# Substitutions in a nanobody directed at a DUF5618 domain-containing protein

The starting design was a 116-residue nanobody (VHH) modelled against a helical surface of a DUF5618 domain-containing protein from Cytophagales. All structures and binding effects described here were computed, and none was measured.

Target sequence: MDNYQEITRYLDNAREILSTKANKEGQFYKDIKYVQMASGTAYNAALMIADEYLRKKEGAKFTKPNSIDEYRVRLNKHNKTLLAYLNRAYDMLHLAGYYHGTPSVGTIKQGMEAAQKMLALIEH

Starting design: QLQLVESGGGLVQAGGSMRLSCAASGSISGYFMGWHRQAPGKQRELVAAIFGRVTFYDDSVKGRFTISRDNTKNTVYLQMNSLKVEDTAVYYCARLGGPYGGLDYWGQGTQVTVSS

Predicted structure:
């Protein structure tokens, strides 16, 4: 399975959990456990996208970053737009969604869109 | 048809440990796998889930329960430590539906009883 197929599987599974398990009512999710599950999965996809981008740009020198700060430094050298979307995914999916369990549909939607924008940027 | 078979349940004293296993008749790779439980008079609740590198735990079990899986054996595990009487329930293994509208699949459940 290539890395793009795995990234897509993570994002698709995150969306499925949000739509079928998280119990959206208006602007709020009611089942926070599934929001946390989906957010962690989507944030991991965002990191996998960043890994693919850096692997392509750095070639043989590539090593997987060990922290968000390392992603920030290395992406800033190559693609500030991709970095901006990663930061949004970090805030909305990793912190608000996964760690804090936000019920906000809008917050999670922004995070999911950021991850999708990251994928679109690297598919070309 | 995917079949899920739980094993490992039984009677244990409070403070004890128990490991549940869930054998799948087909691939579990690429799906959320979850352990749910249903205590008497309560609704079934998600206890732990795993997908790829991501794990999730209900607050009531964090630090005490560990979900893991072995994709080569199509098996999911739930290691339960420091068991409490309130952990008494029927535990169900589930493969949660995928992005193509797939059905959730549930096992028959295994009883865990924690005595004081």
């Amino acid at each position: 399975m290539d890395n793009y197929q795995e990234i897509t599987r993570y994002l698709d599974n995150a969306r499925e959990i949000l739509s079928t398990k998280a119990n959206k009512e208006g602007q709020f999710y009611k089942d926070i456990k599934y929001v946390q599950m989906a957010s962690g999965t989507a944030y991991n996809a965002a990191l996998m996208i960043a890994d693919e981008y850096l692997r392509k740009k750095e070639g043989a020198k590539f090593t997987k970053p060990n922290s968000i700060d390392e992603y920030r430094v290395r992406l800033n050298k190559h693609n500030k737009t991709l970095l901006a979307y990663l930061n949004r995914a970090y805030d909305m999916l990793h912190l608000a969604g996964y760690y804090h369990g936000t019920p906000s549909v809008g917050t999670i939607k922004q995070g999911m869109e950021a991850a999708q924008k990251m994928l679109a940027l690297i598919e070309h | 048809q995917l079949q899920l078979v739980e094993s490992g349940g039984g009677l244990v004293q409070a403070g004890g440990s128990m490991r549940l296993s869930c054998a799948a008749s087909g691939s579990i790779s690429g799906y959320f796998m979850g352990w749910h439980r249903q205590a008497p008079g309560k609704q079934r609740e998600l206890v732990a889930a795993i997908f790829g590198r991501v794990t999730f735990y209900d607050d009531s079990v964090k630090g005490r329960f560990t979900i893991s899986r072995d994709n080569t054996k199509n098996t999911v595990y739930l290691q339960m430590n420091s068991l409490k009487v309130e952990d008494t329930a029927v535990y169900y293994c589930a493969r949660l539906g995928g992005p193509y509208g797939g059905l959730d699949y549930w096992g028959q459940g295994t009883q865990v009883t924690v005595s004081s």

Residues are numbered sequentially along each chain, not by an antibody scheme, and belong to the binder unless marked as the target's. CDR2 lay across the target helices, with F51 near target Y10 and F56 near target M37, while F32 of CDR1 touched target I17, M37 and T41. Framework residues met target K33 and Y34, and CDR3 reached target D12, N13 and K21. In each round, a script made substitutions in the best design so far, called the template.

Round 1. R53P in CDR2 was combined with L96F in CDR3. R53 had made a backbone hydrogen bond to target Y10 and sat near the like charge of target K64, while L96 had grazed target I17, K21, Y34 and M37. The pair was expected to improve binding greatly, and the variant became the template. F96 packed against the residues leucine had grazed and P53 rested on target Y10, although H36 lost a hydrogen bond to target Y34. Better filling of a largely hydrophobic patch and relief of charge repulsion may both have contributed.

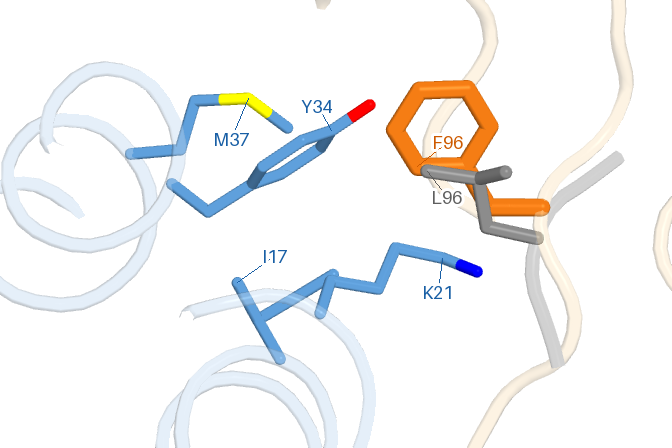
L96F beside target I17, K21, Y34 and M37, with the old side chain gray, the new one orange and target residues blue. Here and below, any dashes link polar atoms that lie close in one sampled model; only those that persist from model to model count as bonds in the text.

Round 2. V54I in CDR2 was paired with Y100R in CDR3. V54 had rested on target G40, T41 and N44, whereas Y100 had no stable contact. Predicted binding was worse than for the template, which was kept. I54 retained target G40 and N44 but lost target T41, and R100 found no partner. Isoleucine may have been too bulky so near the helix backbone, but its effect was not isolated.

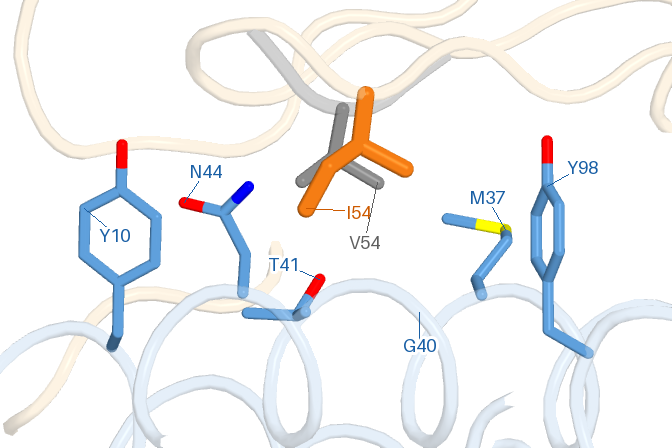
V54I with target G40, T41, N44 and nearby residues.

Round 3. P99T and L103E both altered CDR3. P99 had lain against target D12 and N13, and L103 had no lasting contact. Predicted affinity improved, and both substitutions were carried forward. T99 only brushed target R9 and E103 remained unengaged, but the backbone of G98 gained a hydrogen bond to target N13. Removing proline may have freed the loop to form this bond, although E103 could also have contributed.

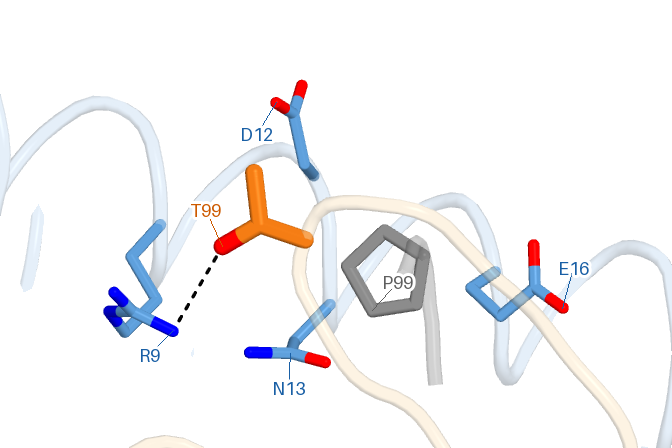
P99T with target R9, D12, N13 and E16.

Round 4. V54I was combined with F56Y in CDR2. In this template V54 had touched target G40 and N44, and F56 had covered target K33, Q36 and M37. Bearing these substitutions, the binder was predicted to bind far less strongly, and neither was kept. The contacts were unchanged and did not explain the loss. An added methyl or hydroxyl group may have been poorly accommodated.

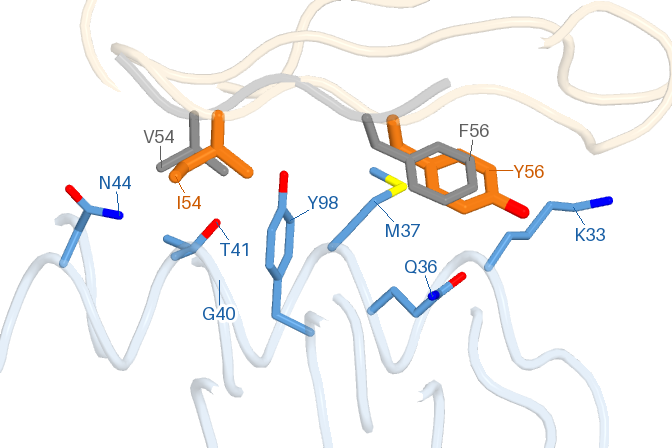
V54I and F56Y with target K33, Q36, M37, G40 and N44.

Round 5. G52P in CDR2 accompanied D104W in CDR3. G52 had lightly touched target Y10, and D104 had formed a salt bridge with target K21. In the prediction, the variant seemed to bind far less strongly than the template and was dropped. It could not be placed reliably on the target. Tryptophan cannot form the salt bridge, and proline may have distorted the CDR2 backbone.

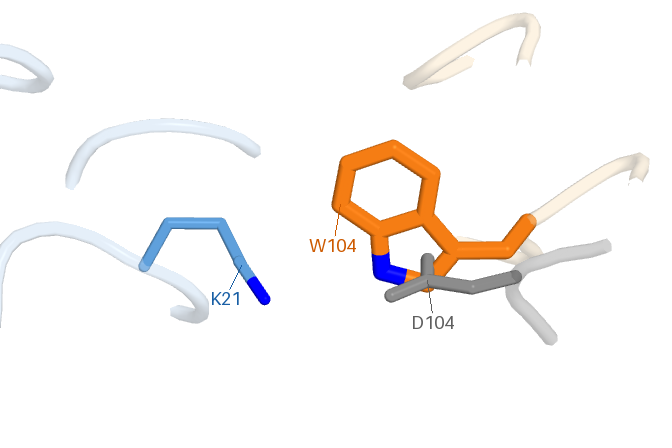
D104W with target K21.

Round 6. T99I and D104F replaced CDR3 residues that had, respectively, brushed target R9 and paired with target K21. After these substitutions, computed affinity was much lower, and the template stood. No dependable binding orientation emerged. Loss of the negative charge at position 104 was a plausible cause, though inseparable from T99I.

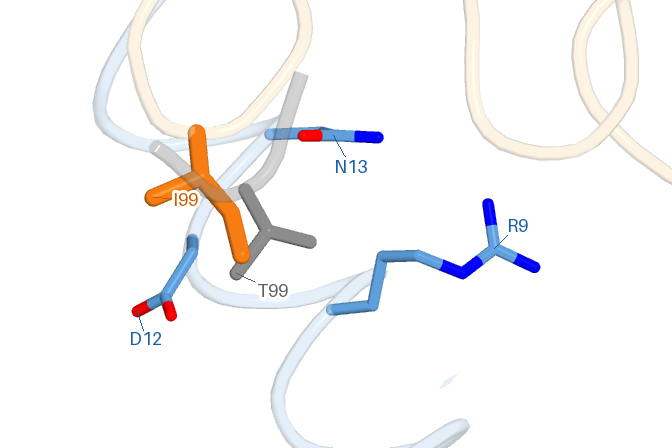
T99I with target R9, D12 and N13.

Round 7. A49V and F51V were made in CDR2, where A49 had touched target M37 and F51 had packed against target Y10, N13 and T41. They were expected to weaken binding greatly and were discarded. V49 still met target M37, but V51 reached only target T41. P53 also left target Y10, and L46 lost its backbone hydrogen bond to target K33. Valine was probably too small to replace the ring, and crowding at position 49 was also possible.

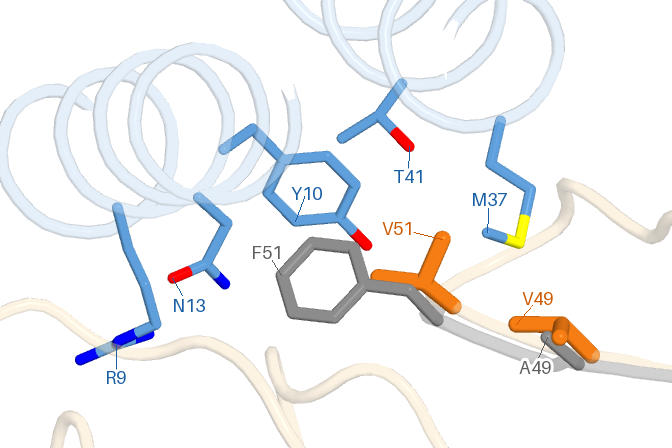
F51V and A49V with target Y10, N13, M37 and T41.

Round 8. P53N was paired with D104F. P53 had rested on target Y10, and D104 had bridged to target K21. Against the template, predicted binding was far worse, and the variant was set aside. Its placement was too uncertain to assign contacts. Removing the salt bridge, the proline's packing or both could have been responsible.

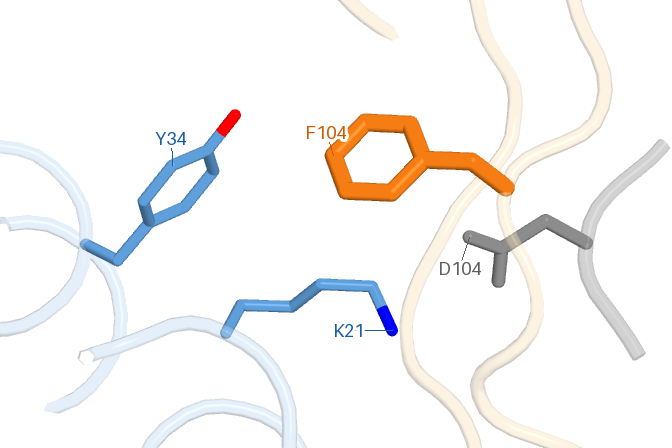
D104F with target K21 and Y34.

Round 9. P53G was combined with G101T in CDR3. P53 had contacted target Y10, and G101 had skimmed target E16. Predicted affinity was severely compromised, so the template was retained. G53 hardly reached target Y10, and T101 held no contact. Glycine probably gave up proline's rigidity and packing surface, while threonine may have restricted CDR3.

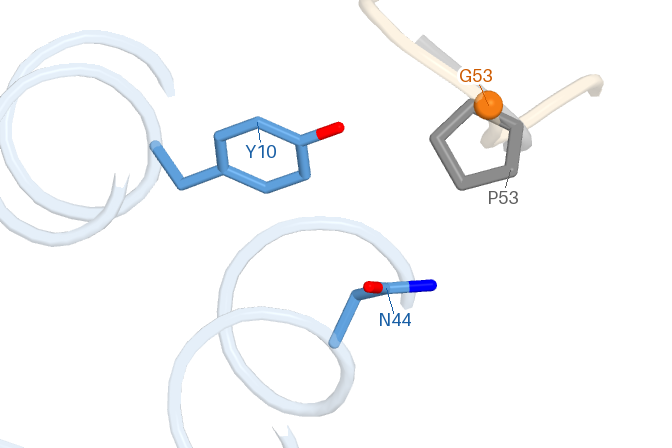
P53G with target Y10 and N44.

Round 10. F32H alone replaced the CDR1 ring that had lain against target N13, I17, M37 and T41. With this substitution, the binder was modelled as binding far less strongly and was not kept. H32 still touched target M37 and T41 and hydrogen-bonded to the latter, but it lost target N13 and I17. The bond from G98 to target N13 also disappeared. The smaller, more polar ring apparently covered this patch poorly.

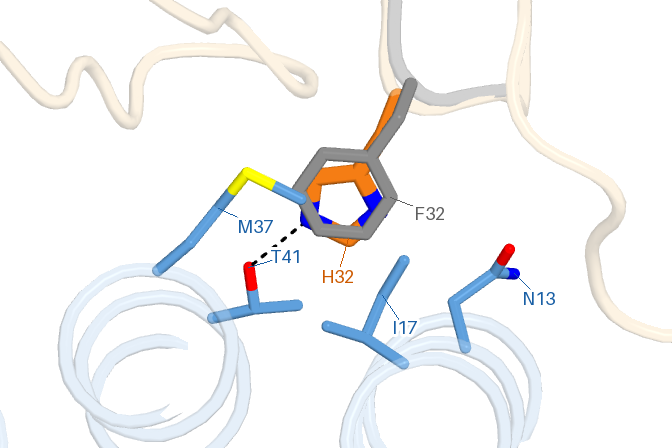
F32H with target N13, I17, M37 and T41.

Round 11. F51E and D104Q replaced the ring on target Y10, N13 and T41 and the acid paired with target K21. The variant appeared, by prediction, to bind far more weakly than the template and was dropped. No reliable complex was obtained. Placing a charge in a packed site and neutralizing the salt bridge were both plausible costs.

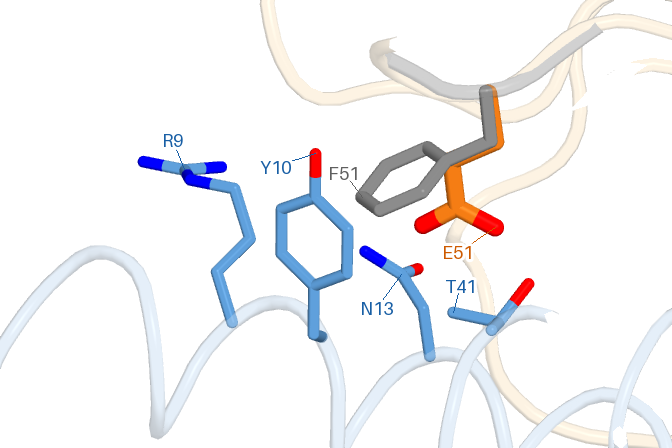
F51E, with the variant laid onto the earlier design's pose, beside target R9, Y10, N13 and T41.

Round 12. F51I was made alone, again replacing the ring against target Y10, N13 and T41. Predicted affinity was lower afterwards, and F51 stayed. I51 kept target Y10 and T41 but not N13. Elsewhere, F96 lost target I17 and G98 lost its bond to target N13. Hydrophobicity alone seemed insufficient, and the flat ring may have helped to seat CDR3 as well.

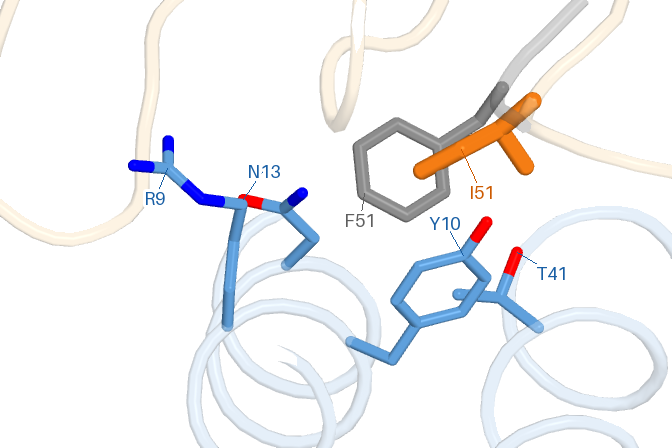
F51I with target R9, Y10, N13 and T41.

Round 13. Y100S replaced a CDR3 tyrosine that had no persistent contact with the target. It was expected to improve binding and entered the template. S100 made no stable contact either, so the contacts did not explain the gain. A small polar residue may have suited the loop's conformation better.

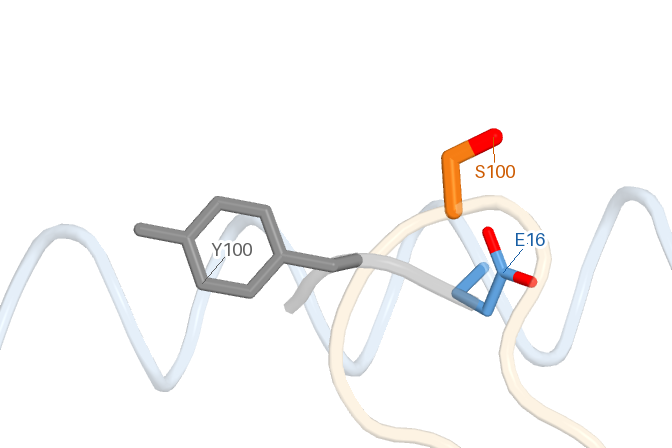
Y100S, with the old binder laid onto the new pose, beside target E16.

Round 14. F51H was combined with P53L. Both original residues had touched target Y10, and F51 had also met target N13 and T41. Computed binding was worse than for the template, which remained in place. H51 packed against target Y10 and T41 and hydrogen-bonded to target N13, and L46 gained target M37, but L53 was disengaged. The new contacts apparently did not make up for replacing phenylalanine and proline.

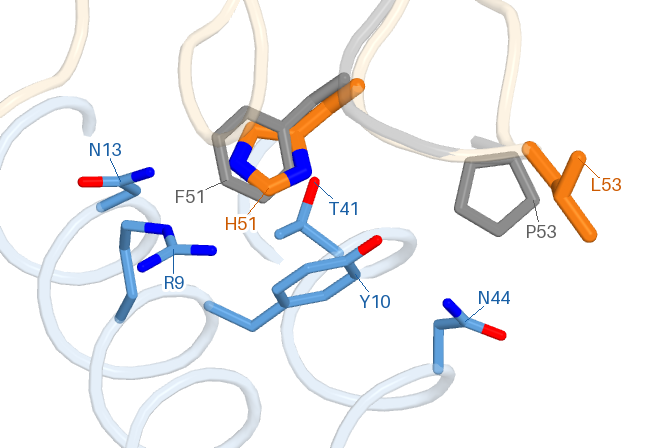
F51H and P53L with target Y10, N13, T41 and N44.

Round 15. F51I was paired with the reversion T99P. F51 had covered target Y10, N13 and T41, while T99 had no steady partner in this template. Predicted affinity was greatly reduced, and neither was adopted. I51 touched only target N13, and P99 returned to target D12 and N13. E45 gained a salt bridge to target K33, D58 packed against that lysine, and L46 met target M37. These gains seemed outweighed by the missing ring, a stiffer CDR3 or both.

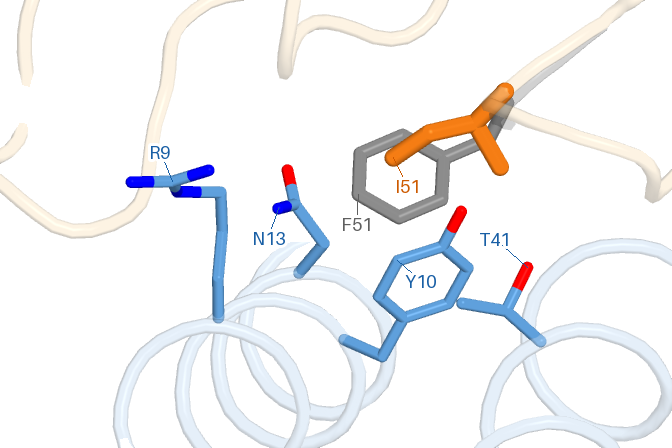
F51I with target R9, Y10, N13 and T41.

Round 16. F51H and D104W replaced the residues that had packed against target Y10, N13 and T41 and bridged to target K21, respectively. Carrying both, the binder was predicted to bind far less strongly and was discarded. Its position on the target was unresolved. Because H51 had allowed a defined complex in round 14, suspicion fell mainly on D104W, although the two were not separated.

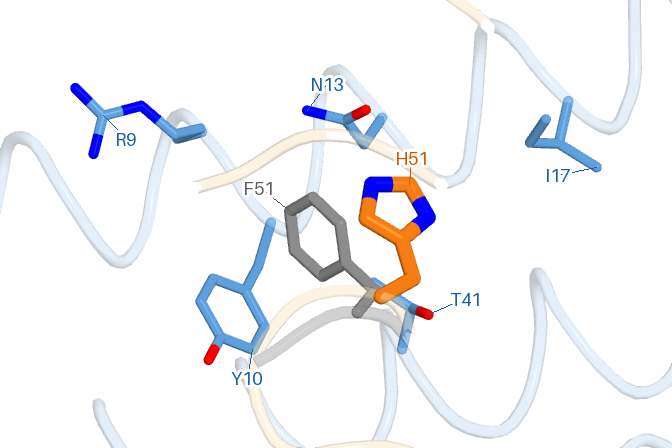
F51H, with the variant laid onto the earlier design's pose, beside target Y10, N13, I17 and T41.

Round 17. F32Y added a hydroxyl to the ring that had contacted target N13, I17, M37 and T41. In the model, the variant seemed to bind about as strongly as the template, which was retained. Y32 kept target I17 and M37 and hydrogen-bonded to target T41, but no longer packed against target N13 or T41. Unlike histidine, tyrosine preserved the hydrophobic contact with target I17, which may explain why it was tolerated.

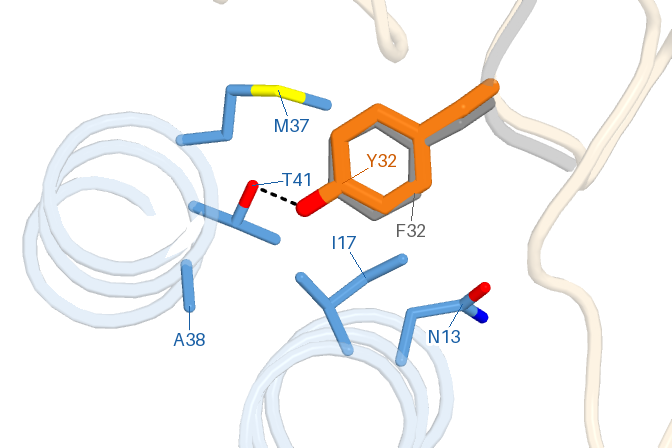
F32Y with target N13, I17, M37, A38 and T41.

Round 18. P53N was combined with T99R. P53 had leaned on target Y10, and T99 had no stable contact. After these substitutions, predicted affinity was much lower, and the template was unchanged. R99 formed a salt bridge with target D12, while N53 only grazed target Y10. Losing the proline probably cost more than the bridge returned, though arginine may have carried its own penalty.

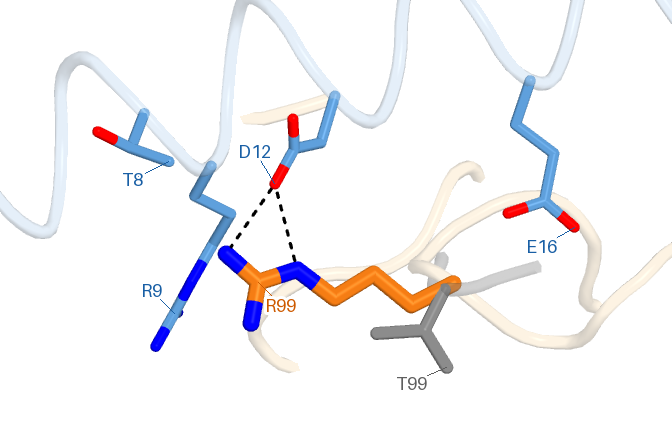
T99R with target T8, R9, D12 and E16.

Round 19. F51R alone replaced the ring lying on target Y10, N13 and T41. It was expected to weaken binding greatly and was not kept. No trustworthy binding arrangement was found. A flexible, positively charged side chain probably suited this packed site poorly, particularly with target R9 nearby.

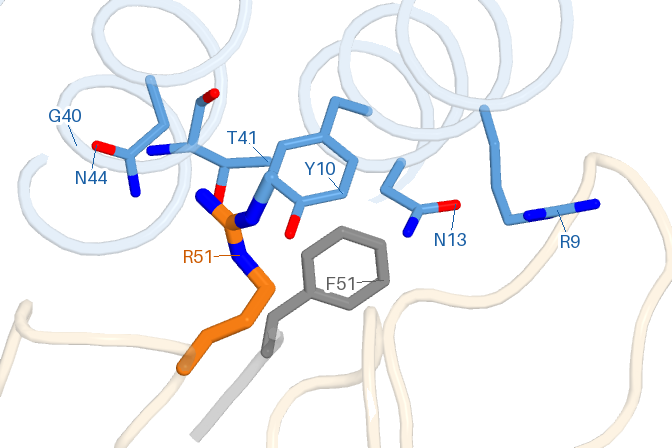
F51R with target R9, Y10, N13 and T41.

The best design overall came from round 13 and carried R53P, L96F, P99T, Y100S and L103E. It was predicted to bind far better than the starting design, and its interface was modelled with confidence.

Final design: QLQLVESGGGLVQAGGSMRLSCAASGSISGYFMGWHRQAPGKQRELVAAIFGPVTFYDDSVKGRFTISRDNTKNTVYLQMNSLKVEDTAVYYCARFGGTSGGEDYWGQGTQVTVSS

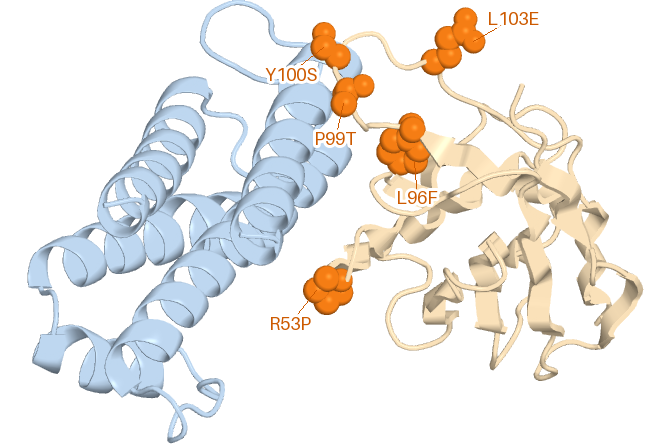
The whole final complex, with the target pale blue, the binder pale orange and side chains that differ from the start as orange spheres.

The predictions favored aromatic rings laid against the target helices. F32 and F96 shared the hydrophobic patch at target I17 and M37, F56 covered target K33, Q36 and M37, and F51 spanned target Y10, N13 and T41. Every variant that replaced F51 fared worse, including the single substitutions to isoleucine and arginine. Position 32 tolerated tyrosine but not histidine. Compact nonpolar residues completed the packing, with A49 on target M37, P53 on target Y10 and V54 on target G40 and N44. The preferences at positions 49, 53, 54, 56 and 96 rested on paired substitutions only.

Around this core, the predictions favored aspartate at position 104, opposite target K21. Every variant without it lacked a reliable pose, although each also carried a second substitution. The final model also held a salt bridge from D58 to target K33, and backbone hydrogen bonds from L46, T55 and G98 to target K33, Y98 and N13, respectively. Small polar residues were favored at position 100 and, less certainly, at 99, despite making no steady contact. The predictions argued against removing the charge at 104, replacing the proline at 53, enlarging the residues at 49, 54 and 56, or giving up established packing for an isolated hydrogen bond or salt bridge.